# Nanobody mutations against a bacterial plasmid stabilization system protein

Target, plasmid stabilization system protein: MNATLVLLPEAKKDVEHAYRWYEEQSLGLGMEFLRCLEVILTSIQHTPTIYPTVQGTCRRAILRRFPYAVFFEIEQERNSCTVYSVFHCAQDPDKWQERLT

Starting nanobody: DVQLVESGGGLVQPGGSLRLSCAASGFTESTRSLGWFRQAPGKEREFIGAINLLVDLPYYEVSEKGRFTISRDNSKNTLYLQMNSLRPEDTAVYYCAAIDVSLGGGESYYWGQGTLVTVSS

A model of the two together, with the target as the first chain:
């Protein structure tokens, strides 16, 4: 599938806030975050159904090197995926700590 | 087809400013960013920065010292590079690029022809 990605305004703000926060921690870390996010967004665009639903039709994709998740929904009639949010994974620090190593 | 045409290069004195433009069209669904690179004589092409097309967020190479600003217009057909406080070491051919991201994270580039910027007294 080569779906169109649609980010809601709130999701765009989530990404900007995360980027700025990582740049404040270490110069260049925000760019690394964006690169990891782009990999996940590209995967969502091509094979969105590999990501599990977590509530209703909302699906979750977790970034490999950063403790963030992308929450999205497939809109089959428009061949698109809508991204609702890009949130910090607060509930499983062991999982995201392992991906940081 | 991806098409990228740079303009705005020229001769400028040290300390001066210059704004480059890139007319860009024909992107794929995998195109994630529009960016600027430069290549000084005898050097490798180096990344300056880019704008993420999904979130309209500019990002820059780590060594960038804040003299350059990347933006694009509301039509999203033109990318800009504002260069301030120019120095002789900024002399290079400046390239606009479309950056595609594949599955697995590989990057592919589409390049413009380049525009020459010369910083000299």
């Amino acid at each position: 599938m080569n779906a169109t990605l649609v980010l809601l305004p709130e999701a765009k703000k989530d990404v900007e806030h995360a980027y700025r926060w990582y740049e404040e921690q270490s110069l260049g870390l925000g760019m690394e975050f964006l690169r990891c996010l782009e990999v996940i967004l590209t995967s969502i665009q091509h094979t969105p159904t590999i990501y599990p639903t977590v509530q209703g039709t909302c699906r979750r994709a977790i970034l490999r090197r950063f403790p963030y998740a992308v929450f999205f929904e497939i809109e089959q009639e428009r061949n698109s995926c809508t991204v609702y949010s890009v949130f910090h994974c607060a509930q499983d620090p062991d999982k995201w700590q392992e991906r940081l190593t | 087809d991806v098409q990228l045409v740079e303009s705005g290069g020229g001769l400028v004195q040290p300390g001066g400013s210059l704004r480059l433009s890139c007319a860009a069209s024909g992107f794929t669904e995998s195109t994630r960013s529009l960016g600027w690179f430069r290549q000084a004589p005898g050097k490798e092409r180096e990344f300056i920065g880019a704008i993420n097309l999904l979130v309209d967020l500019p990002y820059y190479e780590v060594s960038e010292k804040g003299r350059f600003t990347i933006s694009r217009d509301n039509s999203k057909n033109t990318l800009y590079l504002q260069m301030n406080s120019l120095r002789p070491e900024d002399t290079a051919v400046y390239y606009c690029a479309a950056i595609d991201v594949s599955l697995g994270g590989g990057e592919s580039y589409y390049w413009g022809q380049g525009t020459l910027v010369t910083v000299s007294s």

All structures here were predicted, and the binding verdicts were computed from them rather than measured.

## 1. R32→Y

In the binder's CDR1, R32 lay against target E38, formed a salt bridge with it, and hydrogen-bonded to target T42 and Q45. With R32→Y, predicted binding deteriorated sharply relative to the parent sequence (the best design so far), and the mutation was dropped. The tyrosine still touched E38 but made none of the polar interactions, which probably explained the loss.

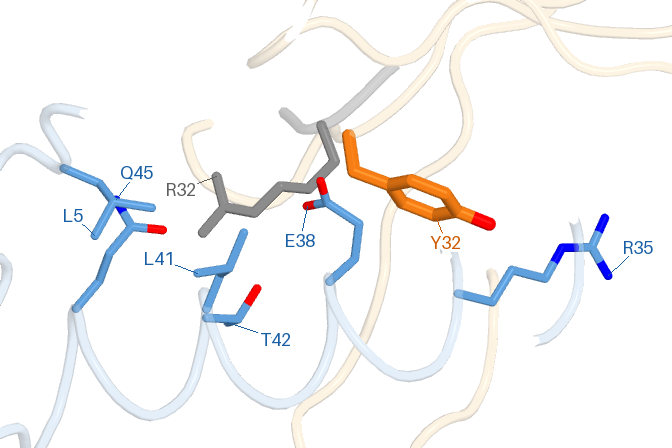
R32→Y, with the old side chain in gray, the new one in orange, and target residues including E38, T42 and Q45 in blue. The close-ups each come from a single predicted structure, whose polar contacts are dashed; the description keeps to bonds found in a majority of the models.

## 2. Y59→L

Y59 in CDR2 rested on a hydrophobic patch formed by target Y19, M31 and L34. The computed verdict on Y59→L was destabilizing for binding, so the parent sequence stood. Leucine reached Y19 and L34 but not M31, suggesting that it was too small to cover the patch. A new contact between binder L54 and target L41 did not make up the difference.

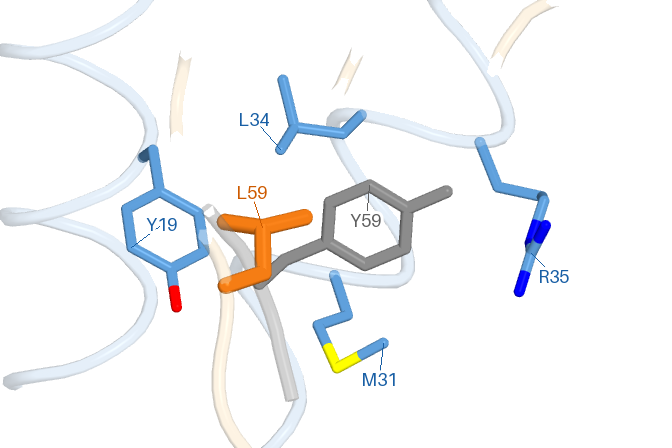
Y59→L beside target Y19, M31, L34 and R35.

## 3. V101→S

V101 in CDR3 only grazed target E38 and T42. V101→S yielded a binder predicted to grip less firmly than the parent sequence, and it was set aside. Serine grazed the same residues, and binder L54 gained a contact with target L41. These contacts did not explain the decline.

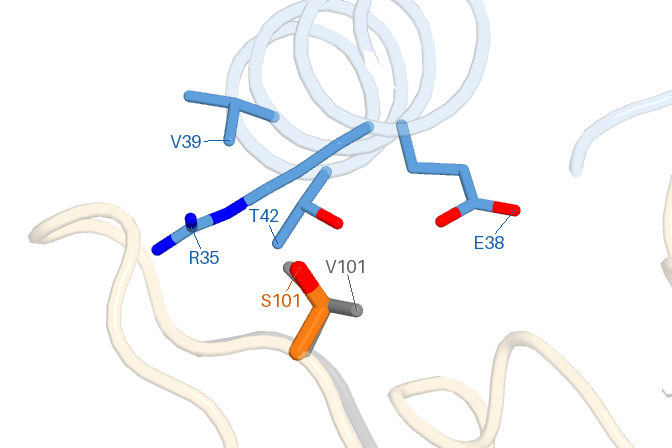
V101→S with target R35, E38, V39 and T42.

## 4. L57→Y

L57 in CDR2 sat against target E16, Y19 and L34. With L57→Y, modelled binding deteriorated, and leucine stayed. The tyrosine kept E16 and Y19 and hydrogen-bonded to target R20, but lost L34. Elsewhere, binder S33 bonded to target E38 and binder V101 met target V39. The hydrophobic contact with L34 may have been worth more than these additions.

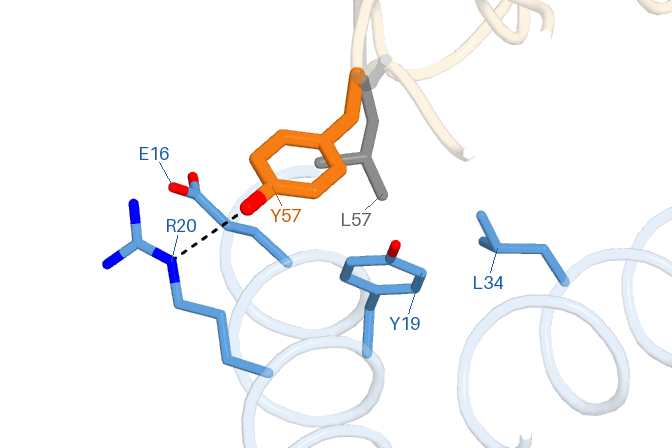
L57→Y among target E16, Y19, R20 and L34.

## 5. L103→P

L103 in CDR3 leaned on target T42 and H46. L103→P was predicted to be neutral for binding and was not carried forward. Proline touched the same pair, so a compact nonpolar ring apparently served as well as leucine. Added contacts from binder E29, R32 and S33 to target N2, T42 and E38, respectively, brought no evident benefit.

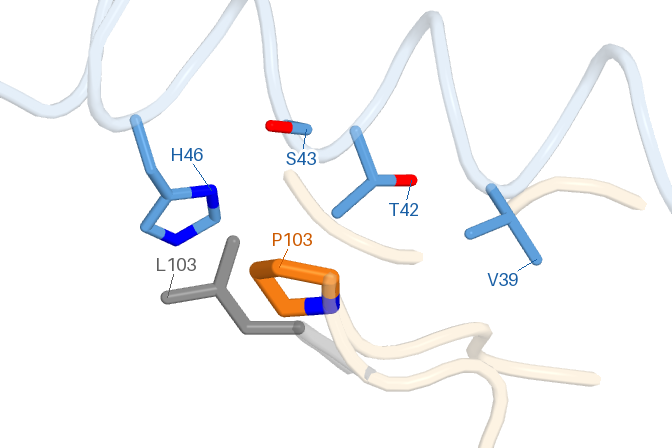
L103→P near target V39, T42, S43 and H46.

## 6. N52→R

N52 in CDR2 made a hydrogen bond to target E38. N52→R gave a binder expected to grip about as firmly as the parent sequence, which was retained. Arginine formed a salt bridge with E38 and touched target M31 and L34, but came close to the positive charge of target R35. Neighboring contacts also shifted, with binder L57 losing target E16 and L34. The gains and costs plausibly cancelled.

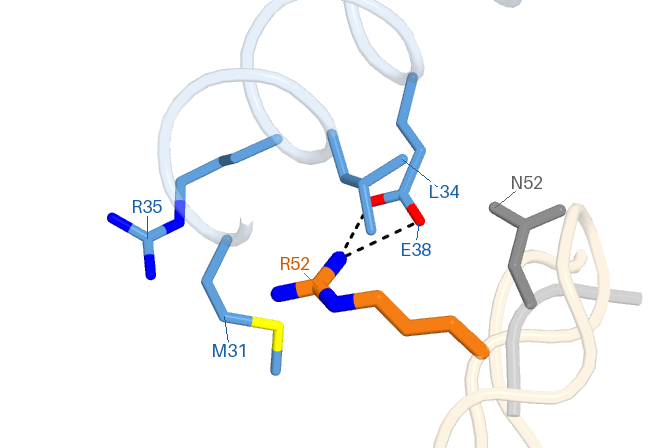
N52→R with target M31, L34, R35 and E38.

## 7. G105→Y

G105 in CDR3 made only glancing contact with target V39. Predicted binding deteriorated with G105→Y, and the mutant was discarded. The tyrosine found no lasting partner on the target, although binder R32 and L54 gained contacts with target T42 and L41, respectively. Glycine permits backbone shapes that other residues disfavor, so the loop may have paid for a bulky ring that offered nothing in return.

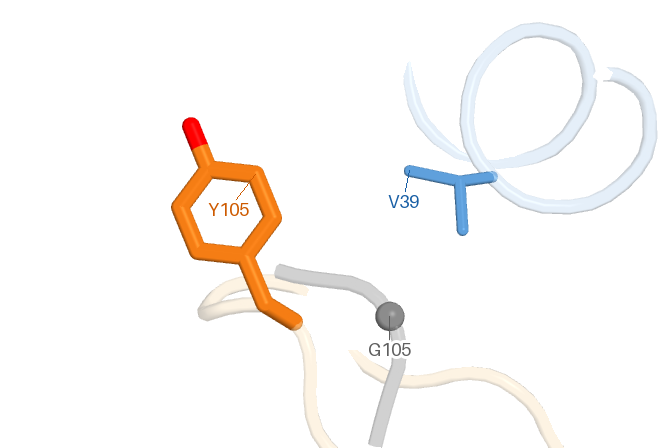
G105→Y shown with target V39.

## 8. Y59→I

Binder Y59 still covered target Y19, M31 and L34. The mutation Y59→I was computed to destabilize binding and was not kept. Isoleucine touched all three residues, so the identity of the partners did not account for the result. A flat aromatic ring may have fitted this surface more closely than a short, branched side chain.

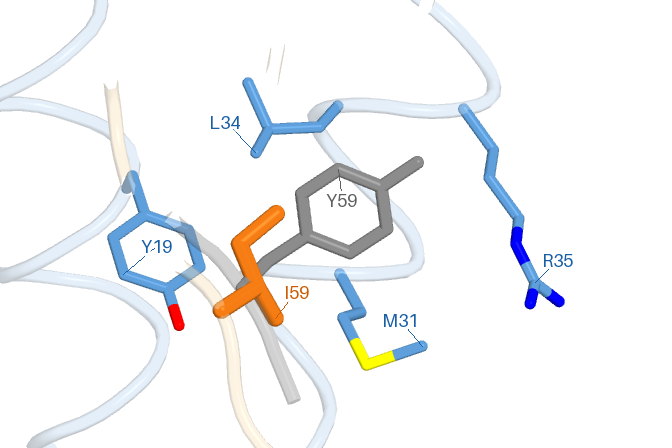
Y59→I beside target Y19, M31, L34 and R35.

## 9. E107→R

E107 in CDR3 formed a salt bridge with target R35. The charge reversal E107→R yielded a binder predicted to grip more firmly, and this mutant became the parent sequence. Arginine lay along R35, despite their like charges, and formed a salt bridge with target E38. Binder S33 also bonded to E38 and binder V101 met target V39, while binder L103 lost target T42. The long side chain's contact with R35 and its pairing with E38 probably outweighed the repulsion.

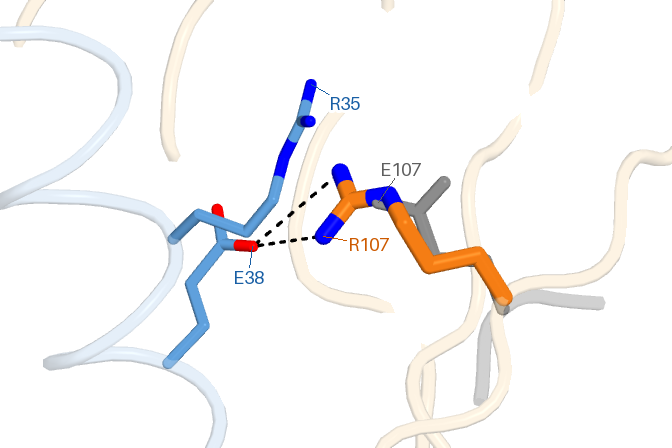
E107→R with target R35 and E38.

## 10. Y59→I

In the parent sequence carrying R107, binder Y59 again rested on target Y19, M31 and L34. With Y59→I in this background, modelled binding deteriorated, and tyrosine stayed. Isoleucine held Y19 and M31 but lost L34, consistent with a smaller side chain covering the patch less well.

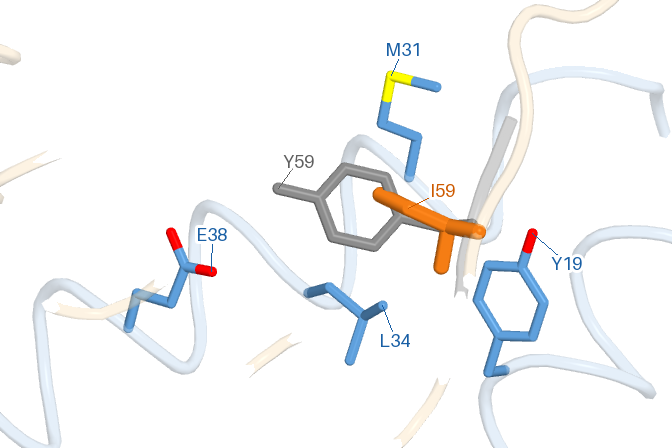
Y59→I near target Y19, M31, L34 and E38.

## 11. V55→Y

V55 in CDR2 touched K12 and V15 on a target helix. The predicted verdict on V55→Y was neutral, leaving the parent sequence unchanged. The ring kept both contacts and extended to target L7, L34 and L37. However, binder S33 and N52 lost their hydrogen bonds to target E38, and binder V101 left target V39. The wider hydrophobic contact seemed to be offset by these losses.

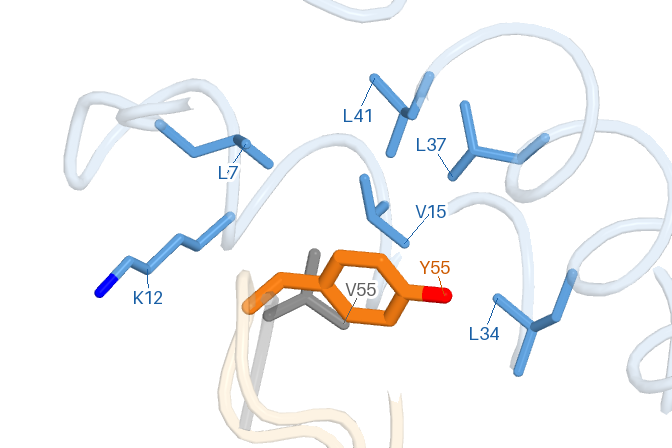
V55→Y among target L7, K12, V15, L34 and L37.

## 12. E29→N

E29 in CDR1 was hydrogen-bonded to N2, in a loop at the start of the target chain. E29→N produced a binder expected to hold the target more firmly, and the mutation joined E107→R in the parent sequence. In place of the bond to N2, N29 made a backbone hydrogen bond to target Q45. A shorter, uncharged side chain may have let CDR1 settle better against the target.

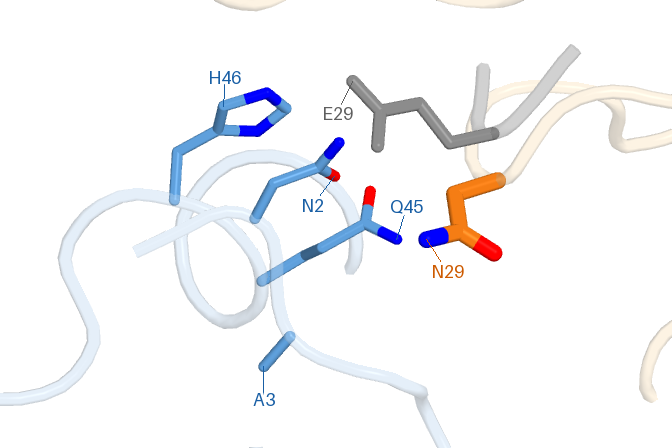
E29→N with target N2, A3, Q45 and H46.

## 13. Y59→R

The ring of binder Y59 continued to span target Y19, M31 and L34. With Y59→R, predicted binding fell far below that of the parent sequence, and the mutant was dropped. Arginine retained only M31. Leaving much of a hydrophobic patch uncovered while placing a charge beside it was the likely cause.

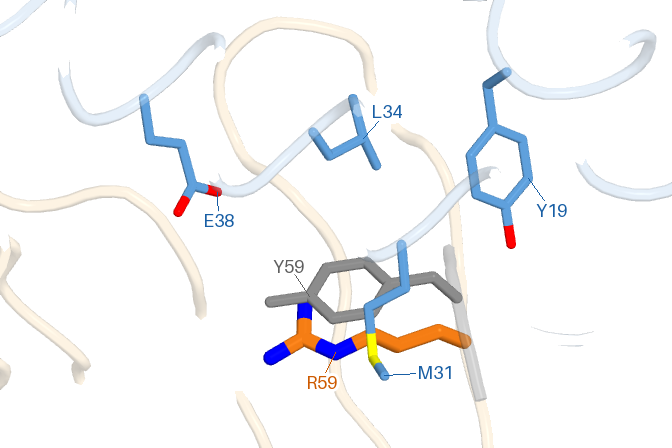
Y59→R beside target Y19, M31, L34 and E38.

## 14. S30→T

S30 in CDR1 lightly brushed target Q45 and H46. S30→T was computed to be neutral for binding and was not adopted. Threonine brushed those residues and target T42 as well. Its extra methyl group apparently buried too little surface to matter.

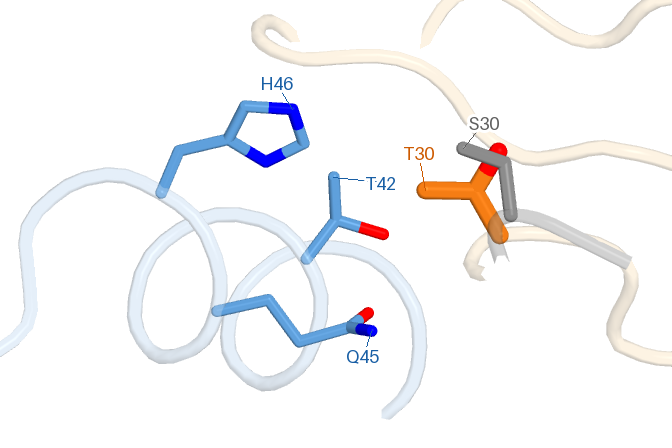
S30→T near target T42, Q45 and H46.

## 15. R32→Y

In the parent sequence carrying E29→N/E107→R, binder R32 touched target E38 without a salt bridge and hydrogen-bonded to target T42 and Q45. Here R32→Y yielded a binder predicted to grip more firmly, and it became the parent sequence. The tyrosine lay against target E38, L41 and T42 and hydrogen-bonded to Q45 and the backbone of T42. Binder N29 also touched and bonded to target T4, and binder V101 settled against T42.

The same mutation had been strongly unfavorable in the starting design. Plausibly, R107 had since taken over the pairing with E38, freeing position 32 for an aromatic ring. The two backgrounds also differed at position 29, however, so the reversal could not be assigned to R107 alone.

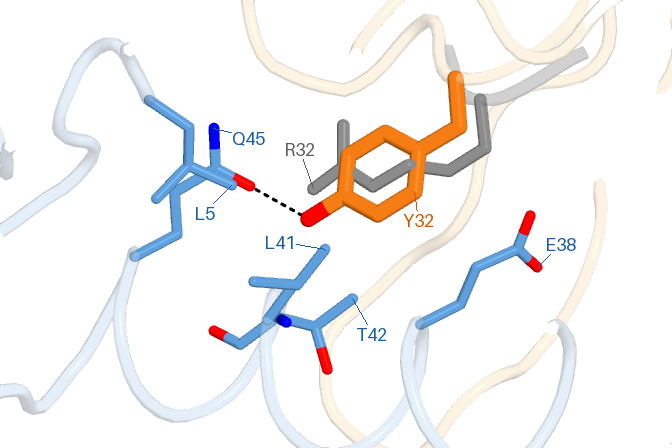
R32→Y among target L5, E38, L41, T42 and Q45.

## 16. P58→M

P58 in CDR2 had only marginal contact with target Y19. With P58→M, modelled binding remained essentially unchanged, and proline stayed. Methionine engaged Y19 no more closely, though binder V55 gained a contact with target L7. The longer side chain seemed to have little target surface within reach.

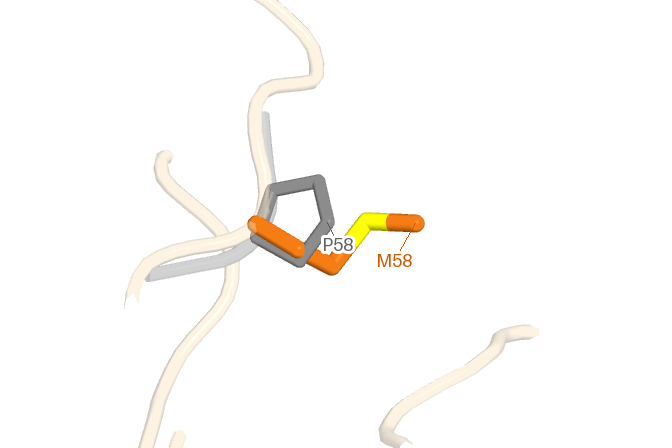
P58→M, with no target residue close enough to be drawn.

## 17. N29→T

Binder N29 touched and hydrogen-bonded to target T4, bonded to the backbone of target N2, and made a backbone hydrogen bond to target Q45. The computed verdict on N29→T was neutral, so asparagine was retained. Threonine lost T4 but bonded to N2 and kept the link to Q45, suggesting that either small polar residue could serve here.

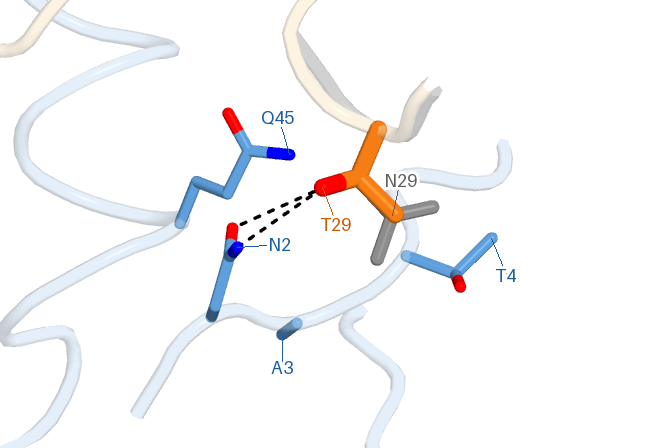
N29→T with target N2, A3, T4 and Q45.

## 18. V55→I

Binder V55 still sat against target K12 and V15. V55→I gave a binder predicted to grip less firmly, and it was set aside. Isoleucine kept V15 and traded K12 for target E16, Y19 and L34. Binder V101 gained target V39, but in CDR1, N29 lost target T4 and Y32 no longer rested on target T42. As with tyrosine at position 55, extra bulk may have shifted the binder and cost contacts elsewhere.

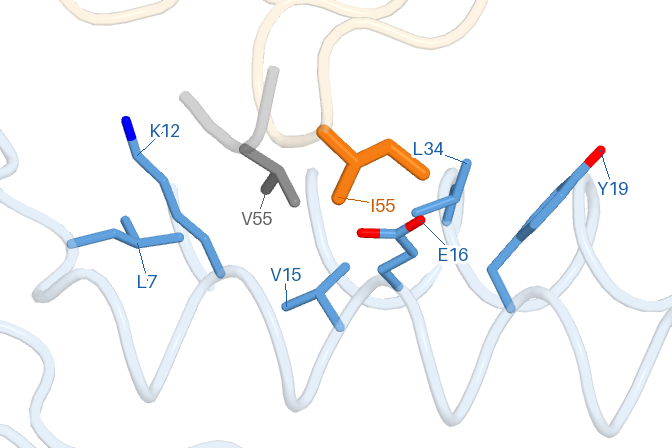
V55→I among target K12, V15, E16, Y19 and L34.

## 19. Y59→W

Binder Y59 remained on target Y19, M31 and L34. With Y59→W, predicted binding deteriorated sharply, and the parent sequence stood. Tryptophan touched only M31. Binder N29 lost target T4, and binder Y32 exchanged its close fit on target T42 for an added hydrogen bond. The larger ring system probably could not sit where tyrosine had, so aromatic character alone seemed insufficient.

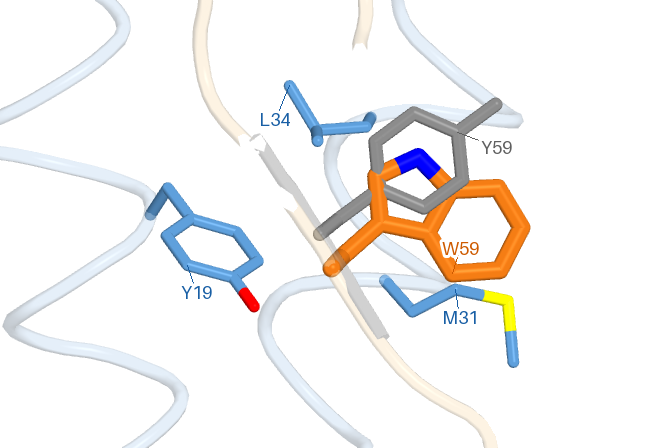
Y59→W beside target Y19, M31 and L34.

## Final design and what the predictions favored

The best design carried E29→N/R32→Y/E107→R. It was predicted to bind far better than the starting nanobody, with a confidently modelled interface.

Final nanobody: DVQLVESGGGLVQPGGSLRLSCAASGFTNSTYSLGWFRQAPGKEREFIGAINLLVDLPYYEVSEKGRFTISRDNSKNTLYLQMNSLRPEDTAVYYCAAIDVSLGGGRSYYWGQGTLVTVSS

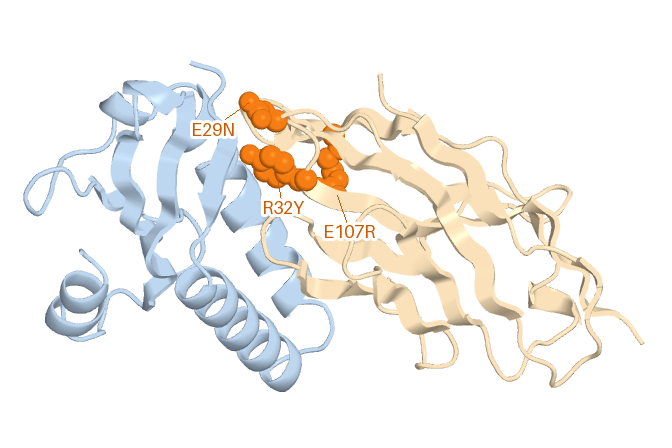
The whole final complex, with the target in pale blue, the binder in pale orange, and the side chains changed by E29→N/R32→Y/E107→R as orange spheres.

The predictions favored a CDR2 that closely fitted the target's hydrophobic helical surface. Tyrosine at binder position 59 suited target Y19, M31 and L34: leucine and isoleucine were worse, and arginine and tryptophan far worse. Leucine was preferred to tyrosine at binder position 57, and enlarging V55 brought no gain or a loss. Binder L54 and framework V62 added contacts with target L5 and L27, and binder D56 paired with target K12, though none of these three was varied.

Around target E38, the predictions favored a salt bridge from binder R107, accompanied by a hydrogen bond from N52. In CDR1, they preferred a small, uncharged polar residue at 29, near target N2 and Q45. With N29 and R107 in place, they favored tyrosine at 32 against target L41 and T42. The mutations tried at binder positions 30, 58 and 103 made little difference.

The changes to avoid were replacing binder Y59, putting serine at 101 or tyrosine at 105, and probably removing R32 while it supplied the only salt bridge to target E38.